# A helical minibinder on the sheet of adenosylmethionine decarboxylase

A phenylalanine on one strand of the target, an archaeal adenosylmethionine decarboxylase, lay against both interface helices of an 81-residue minibinder. All structures and outcomes here were computed, with the predicted interface as the basis for judgment, and none were measured.

Target sequence: MNGQHFILDAVCGTEERAKLDDEKLMQKVLSELPDVIKMNKLAAPFIVRGAEHNPGLTGVAIIETSNIVLHTFTETGKFSLDIFSVRQIDEEKVLEYMREKFNFKILRRNMFERL

Starting binder: GSSRSVEELARDVLEKMASLRERYGDDEYYRFAVKMVATRLAFALVAARRGSEEARESARSALADLFSFLDEVERELERRS

This is the structural model for those sequences.
């Protein structure tokens, strides 16, 4: 089975910080990204606000045979995205989608193959 | 006594994953471990949403076990580095 793990670390400008704390936006992203990677959604995403010492949001898409995890860090303006898929991930479409939602600079991106 | 909620335990697991990801996100062992953790976390959350006290208790136990597993993963990653 040829799955992939896509990692994206990014930093946003100060104007984007409100978006990184917006629970409705994170819910939208985690509800729409499964469609981008063509995976079946099983339930609404799980989103939790970080502890007082770690401000930001963390969310998980609840999808079949794959995982999407998104963390935002409002003090630093960063987010981190992990997509674990049993299929090939269209990296360009994922990036295009994320750029529709956030204005960011890429700090790290990697696509890892699995056996 | 009252125990920690499913949501609090899930937050702890996810924050630990993020912390390890910052240091070890490209490591093959981390990537394998965190895929399994994310999958089991998602199943625990679905089960807890169905609402029975037994389901919520089972989900809390599973999430606590995932956190303990991530502590073991951290120790192994430190040993390998």
């Amino acid at each position: 089975m040829n799955g992939q793990h896509f990692i994206l670390d990014a930093v946003c400008g100060t104007e984007e910080r409100a978006k990184l704390d917006d629970e409705k936006l994170m819910q939208k992203v985690l509800s729409e990204l499964p469609d981008v990677i063509k995976m079946n959604k099983l339930a609404a995403p799980f989103i939790v606000r970080g502890a007082e010492h770690n401000p930001g949001l963390t969310g998980v898409a609840i999808i079949e045979t794959s995982n999407i995890v998104l963390h935002t860090f409002t003090e630093t303006g960063k987010f981190s995205l992990d997509i674990f898929s049993v299929r090939q991930i269209d990296e360009e479409k994922v990036l295009e989608y994320m750029r529709e939602k956030f204005n960011f600079k890429i700090l790290r991106r990697n696509m890892f193959e699995r056996l | 006594g009252s125990s920690r909620s499913v949501e609090e335990l899930a937050r702890d697991v996810l924050e630990k994953m993020a912390s390890l990801r910052e240091r070890y996100g490209d490591d093959e062992y981390y990537r394998f471990a965190v895929k399994m953790v994310a999958t089991r976390l998602a199943f625990a959350l679905v089960a807890a949403r169905r609402g029975s006290e037994e389901a919520r208790e089972s989900a809390r136990s599973a999430l606590a076990d995932l956190f303990s597993f991530l502590d073991e993963v951290e120790r192994e990653l430190e040993r390998r580095s």

That phenylalanine was the target's F46. Binder helix 1 ran from it, past the target's V48 and H71, to the acidic D9 and D82, while helix 2 covered the target's F84, N67 and I62. Each variant carried binder mutations and was compared with the baseline, the best design up to that point.

## Helix 2 and the loop before it

Predicted affinity for the A42T/R49A variant went down. Binder A42 had only grazed target I62, whereas threonine rested against it and hydrogen-bonded to target N67. Alanine at 49 gave up the arginine's hydrogen bonds to the backbone of target A44 and P45. Those losses may have outweighed the new contacts, but the mutations were not separated.

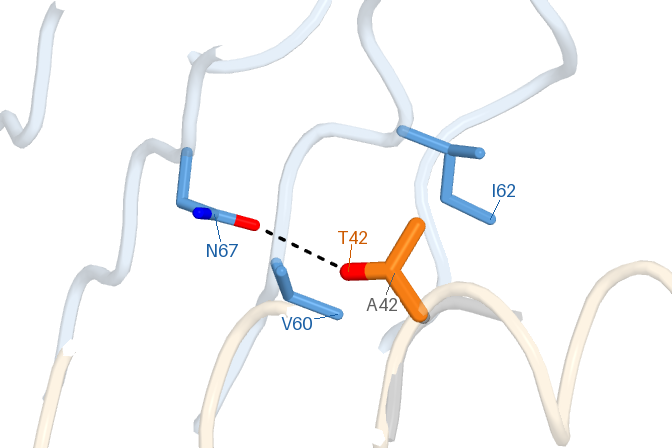
A42T near target V60, I62 and N67, with the old side chain gray, the new one orange and target residues blue. Only one of the repeated predictions is pictured each time, with dashes for its possible hydrogen bonds; only those that persist from model to model count as bonds in the text.

According to the model, G25P likely diminished binding. The loop glycine had brushed target I7 and R108, and proline sat more firmly against R108. Elsewhere, helix 1 gained contacts, but binder L14 left target V60 and binder V34 left target F84. Proline restricts the backbone and may have shifted the helices on this baseline.

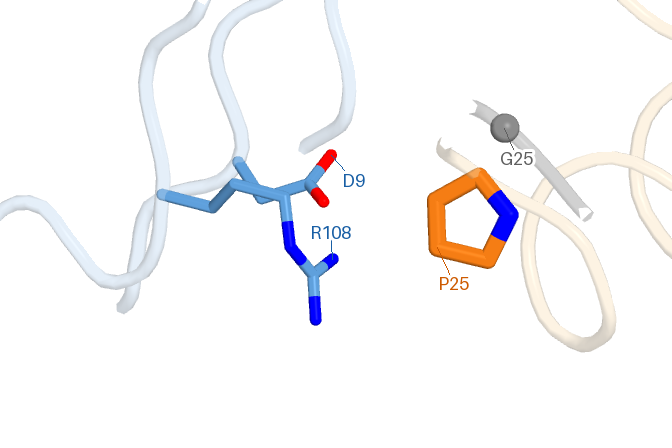
G25P with target D9 and R108.

## Helix 1 across the sheet

E15L against the baseline was predicted to be far stronger. The glutamate had hydrogen-bonded to target N54 and the backbone of A51, while leucine lay against target V48 and G50. Binder R11 also gained a hydrogen bond to the backbone of target R49, and binder L14 and M17 reached target V48 and V69, respectively.

Those secondary gains had also appeared with G25P, so the leucine itself was the likelier cause. Covering a nonpolar patch probably paid better than polar bonds that compete with water. E15L was carried forward.

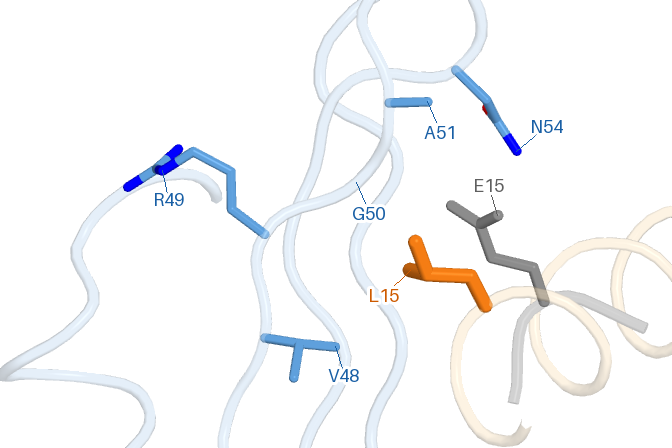
E15L with target V48, G50, A51 and N54.

Swapping in A18Y/E22L gave a much weaker binder in the model. Alanine 18 had rested on target H71, and tyrosine added contact with F73 and a hydrogen bond to the T72 backbone. Leucine 22 kept the glutamate's contact with target F73 but lost its hydrogen bond to N54. Binder M17 also left target V69. The tyrosine may have propped the helix away from the sheet, though the lost polar bond could also have mattered.

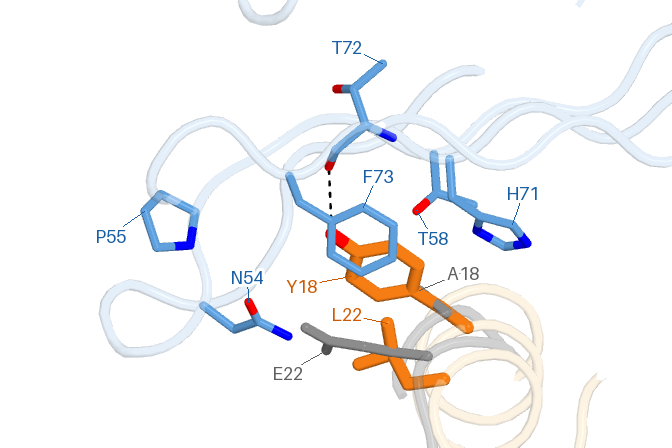
A18Y/E22L with target N54, H71, T72 and F73.

R21K/A42W sharply weakened predicted affinity. Lysine preserved the arginine's salt bridges to target D9 and D82. Tryptophan, replacing an alanine that hardly reached the target, contacted its L42, I62 and N67 and bonded to the I63 backbone. However, binder A38 and T39 both lost hold of target N67. Crowding by the large ring was plausible, although a cost from the lysine could not be excluded.

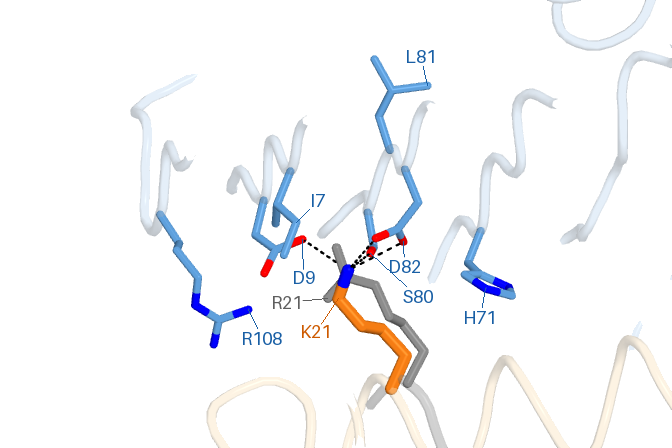
R21K with target D9, H71, S80 and D82.

Computed affinity following R11N turned out far lower. Asparagine still touched target V48 but lost the hydrogen bond to the backbone of target R49. Further along, binder M17 and E22 lost their contacts too. The long arginine seemed to help seat the whole helix by reaching a backbone group that asparagine could not.

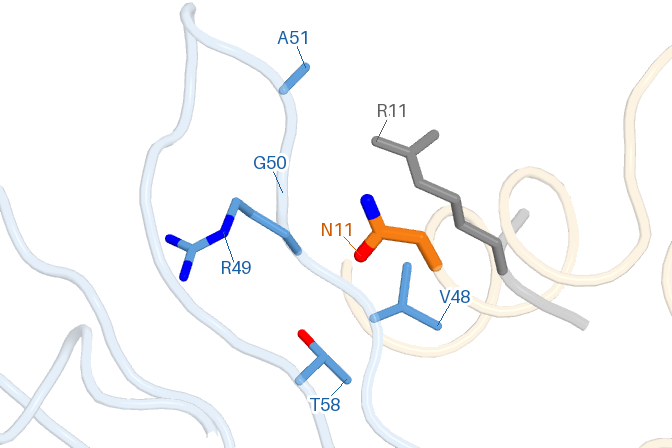
R11N with target V48, R49 and G50.

## The edges of the site

Predicted affinity for the S19D/R49A variant went up. Serine 19 had made no lasting contact, whereas aspartate hydrogen-bonded to H53 and N54 in a target loop. Binder R49 by now only skimmed target A43, A44 and I62, so alanine sacrificed little. The new polar bonds offered a possible explanation, but neither mutation was tested alone. Both joined E15L in the baseline.

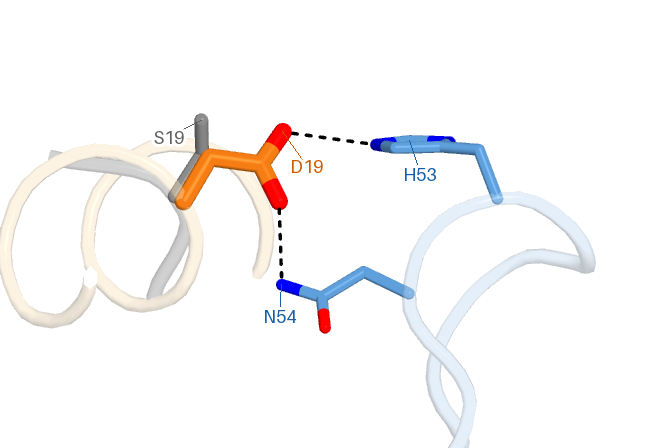
S19D with target H53 and N54.

On this new baseline, the model indicated that G25P likely had little effect on binding. Proline again settled against target R108, which glycine had only brushed, and binder D19 lost its bonds to target H53 and N54. The earlier penalty did not recur, suggesting that it depended on the surrounding design. Glycine was retained.

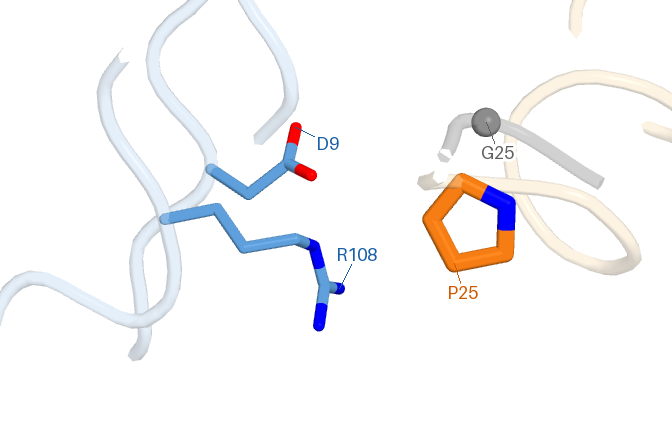
G25P with target D9 and R108.

A10L was predicted to be weaker than the baseline. Both alanine and leucine contacted target F46. Helix 2 gained contacts, but binder R11 lost its backbone hydrogen bond, L15 left target G50 and D19 left target H53. Extra bulk against the phenylalanine probably tilted helix 1 out of position.

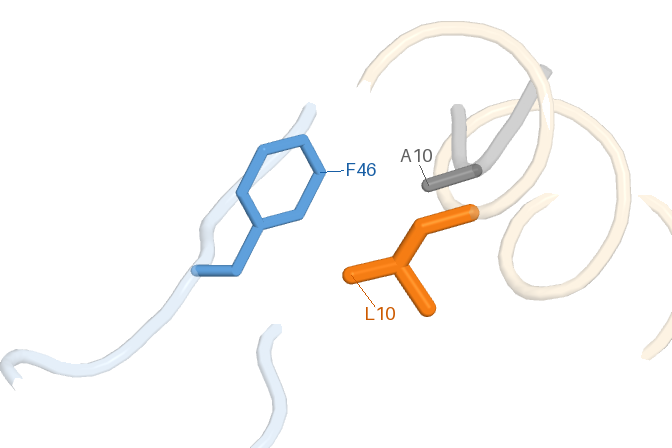
A10L with target F46.

## The core and its neighbors

Swapping in K35T/A38Q produced a weaker binder in the prediction. Threonine kept the lysine's contact with target F84. Alanine 38 had lain against target N67 and F84, while glutamine exchanged F84 for V69 and hydrogen-bonded to N67 and the D82 backbone. Binder M17, R31 and V34 lost contact with target V69, H5 and F84, respectively, suggesting that the longer side chain disturbed its neighbors.

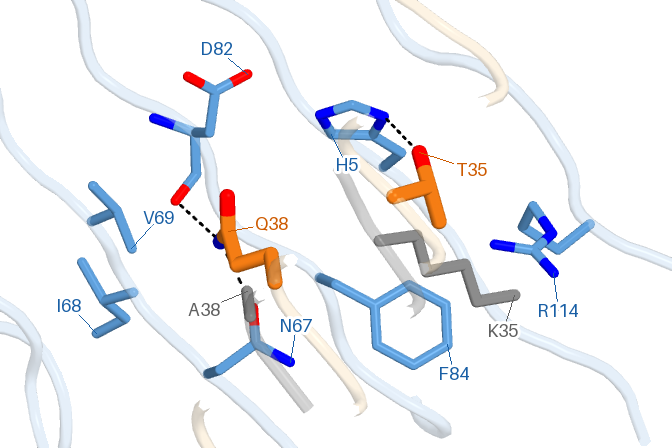
K35T/A38Q with target N67, V69, D82 and F84.

L14Y/T39H greatly weakened modelled affinity, and the variant could not be placed reliably on the target. Leucine 14 had nestled among target F46, V48, T58 and V60, and threonine 39 had hydrogen-bonded to target N67. Either ring might have been too large for its site, but there were no dependable new contacts to interpret.

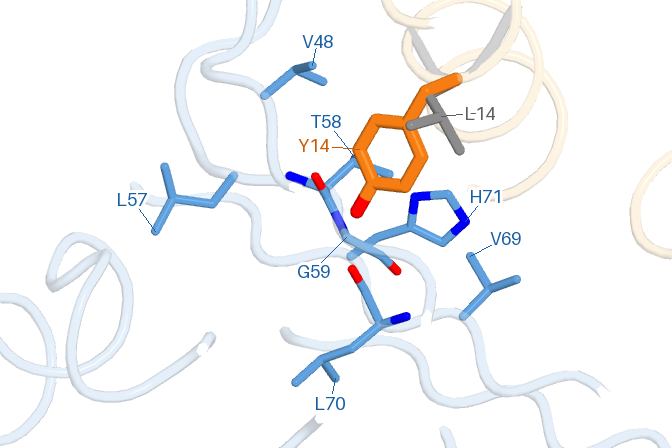
L14Y, laid onto the earlier design's pose, with target V48, T58, V69 and H71.

Predicted affinity following R31L/K35T turned out essentially unchanged, and the baseline stood. Leucine touched the same target residues as arginine had: H5, I7 and F112. Threonine kept target F84 and added H5. These positions appeared to supply nonpolar contact more than charge. Tolerance of K35T here also pointed toward A38Q as the liability in the earlier pair.

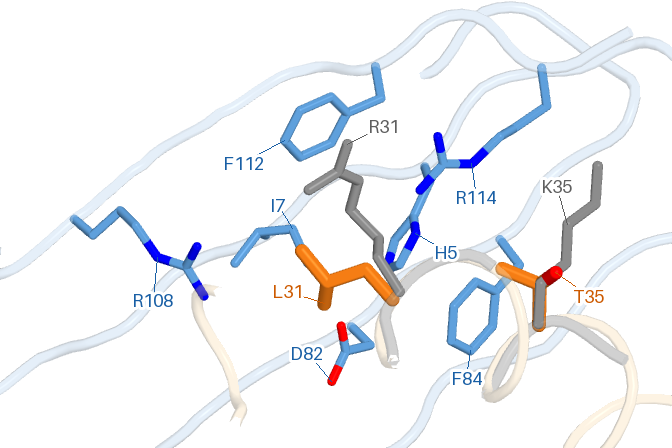
R31L/K35T with target H5, I7, F84 and F112.

## Around the charged end of helix 1

Predicted affinity for the E22R/D26G variant stayed about the same, and it was not adopted. Like glutamate, arginine 22 hydrogen-bonded to target N54 and touched F73. Glycine 26 gave up the aspartate's salt bridge to target R108, and binder D19 lost its bonds to the target loop. These interactions seemed dispensable, unless the arginine compensated for them.

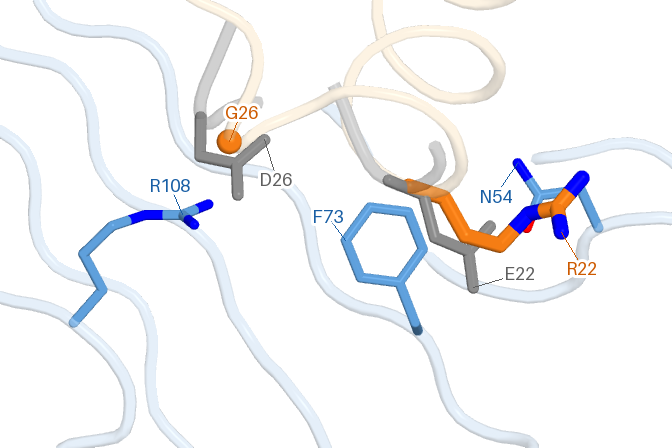
E22R/D26G with target N54, F73 and R108.

By the model's account, R21S/A38L likely diminished binding severely. Serine only grazed target H71, abandoning the arginine's salt bridges to D9 and D82 and its contact with S80. Leucine 38 kept target N67 and traded F84 for V69, which binder M17 lost, as it had with A38Q. Leaving the acidic pair without a partner and crowding position 38 could both have contributed.

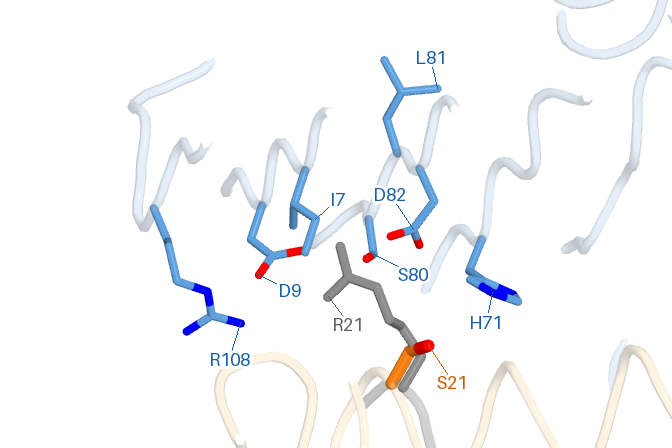
R21S with target D9, H71, S80 and D82.

M17Y/E22F against the baseline was computed to be far weaker. Tyrosine kept the methionine's contact with target V69 and added H71. Phenylalanine stayed on target F73 but, unlike glutamate, could not hydrogen-bond to N54. Helix 2 gained contacts while binder L15 left target G50 and D19 left the target loop, suggesting a shifted pose. Both nonpolar replacements at 22 had fared badly, but each came with a new tyrosine nearby, so the cause remained uncertain.

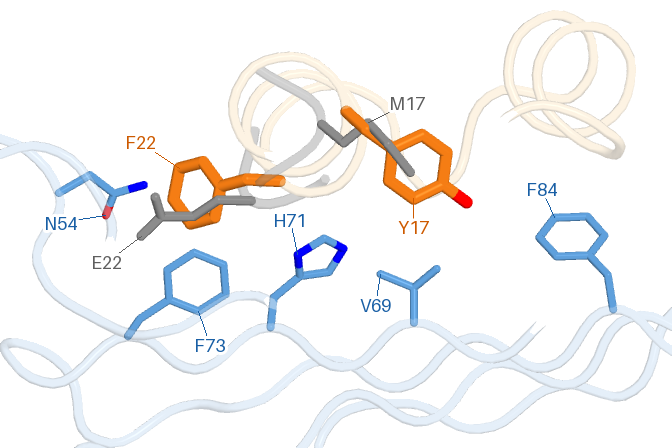
M17Y/E22F with target N54, V69, H71 and F73.

## Both ends of helix 1

Swapping in E7L/A10Q left a far weaker predicted binder with no trustworthy placement on the target. The original glutamate and alanine had both rested against target F46. Together with A10L, this suggested little room at position 10, although the effect of E7L was unresolved.

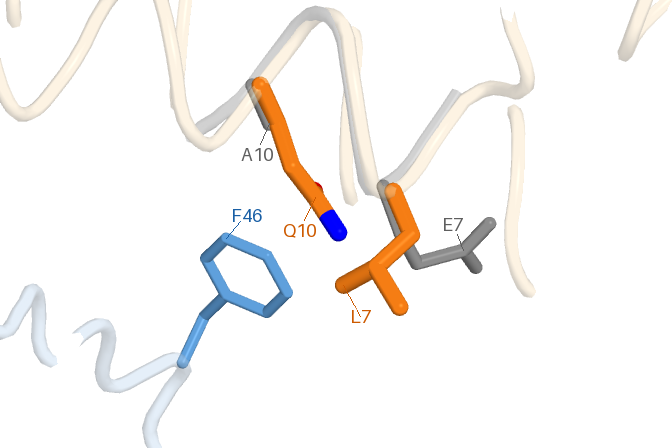
E7L/A10Q, laid onto the earlier design's pose, with target F46.

E22R alone left predicted affinity much as it was, so glutamate stayed. Arginine preserved the hydrogen bond to target N54 and the contact with F73, implying that a long polar side chain of either charge could serve. Binder D19 again lost its loop bonds without a net penalty, which cast doubt on their role in the S19D/R49A gain. The result also suggested that D26G had cost little.

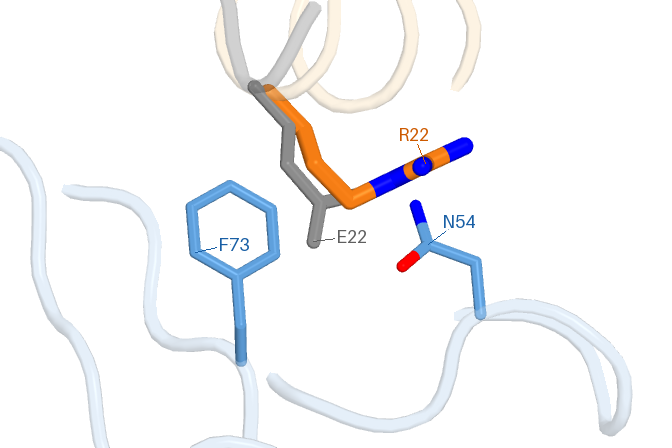
E22R with target N54 and F73.

## The nonpolar patch and helix 3

Modelled affinity following L14V/L41A turned out much lower. Valine kept contact with target F46, V48 and T58 but fell short of V60. Binder L41 had only skimmed that same V60, and alanine made no steady contact. Binder L15 also left target G50, and D19 lost its loop bonds. The smaller side chains probably underfilled the patch, though L41A might also have loosened the binder's own core.

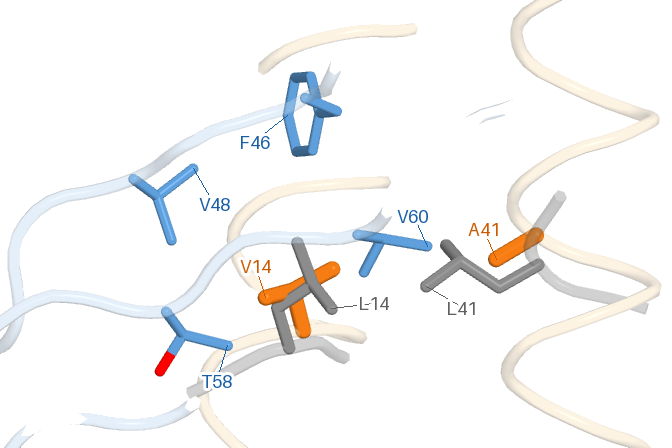
L14V/L41A with target F46, V48, T58 and V60.

Predicted affinity for the D65G variant stayed about the same. Neither aspartate nor glycine at this helix 3 position made a lasting target contact, consistent with the lack of effect. The mutation was not kept.

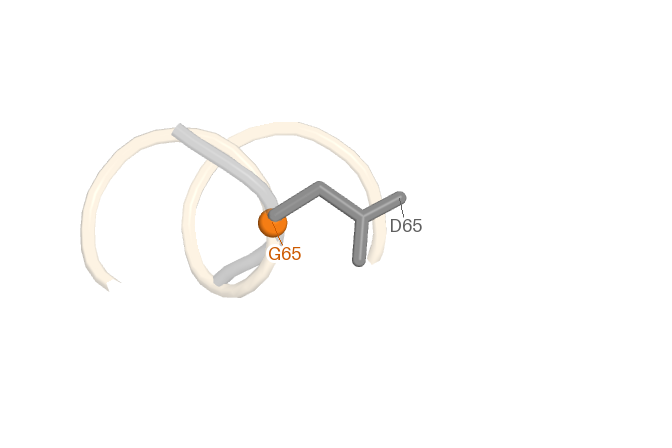
D65G, with no target residue close enough to be drawn.

## What the predictions favored

The best design was E15L/S19D/R49A. It had a confidently modelled interface and was predicted to bind far better than the starting binder.

Final binder: GSSRSVEELARDVLLKMADLRERYGDDEYYRFAVKMVATRLAFALVAAARGSEEARESARSALADLFSFLDEVERELERRS

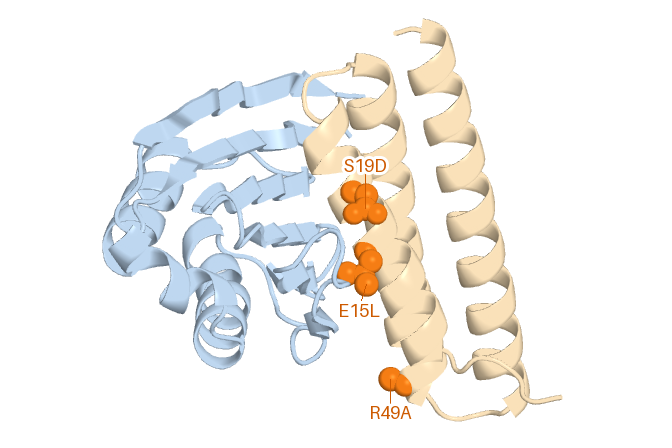
The whole final complex, with the target pale blue, the binder pale orange and side chains that differ from the start as orange spheres.

The predictions favored close nonpolar coverage of target F46, V48, G50 and V60, supplied by binder L14 and L15 with a small alanine at 10. Single mutations gave the clearest support for leucine at 15, alanine at 10 and a long arginine at 11 reaching the target's backbone.

Paired mutations suggested, less firmly, keeping a positive side chain at binder position 21 against target D9 and D82, methionine at 17 against target V69, and small residues at 18, 38 and 42. At the rim, a long polar residue at 22 suited target N54 and F73. Aspartate 19 and alanine 49 were favored as a pair, while binder positions 26, 31 and 35 tolerated the replacements tried, apart from K35T combined with A38Q.

The main things to avoid were shortening the binder's anchoring side chains at 11, 14 and 21, and adding bulk where its helices already lay close to the sheet. Larger residues often made new contacts of their own while their neighbors lost theirs, and predicted affinity fell.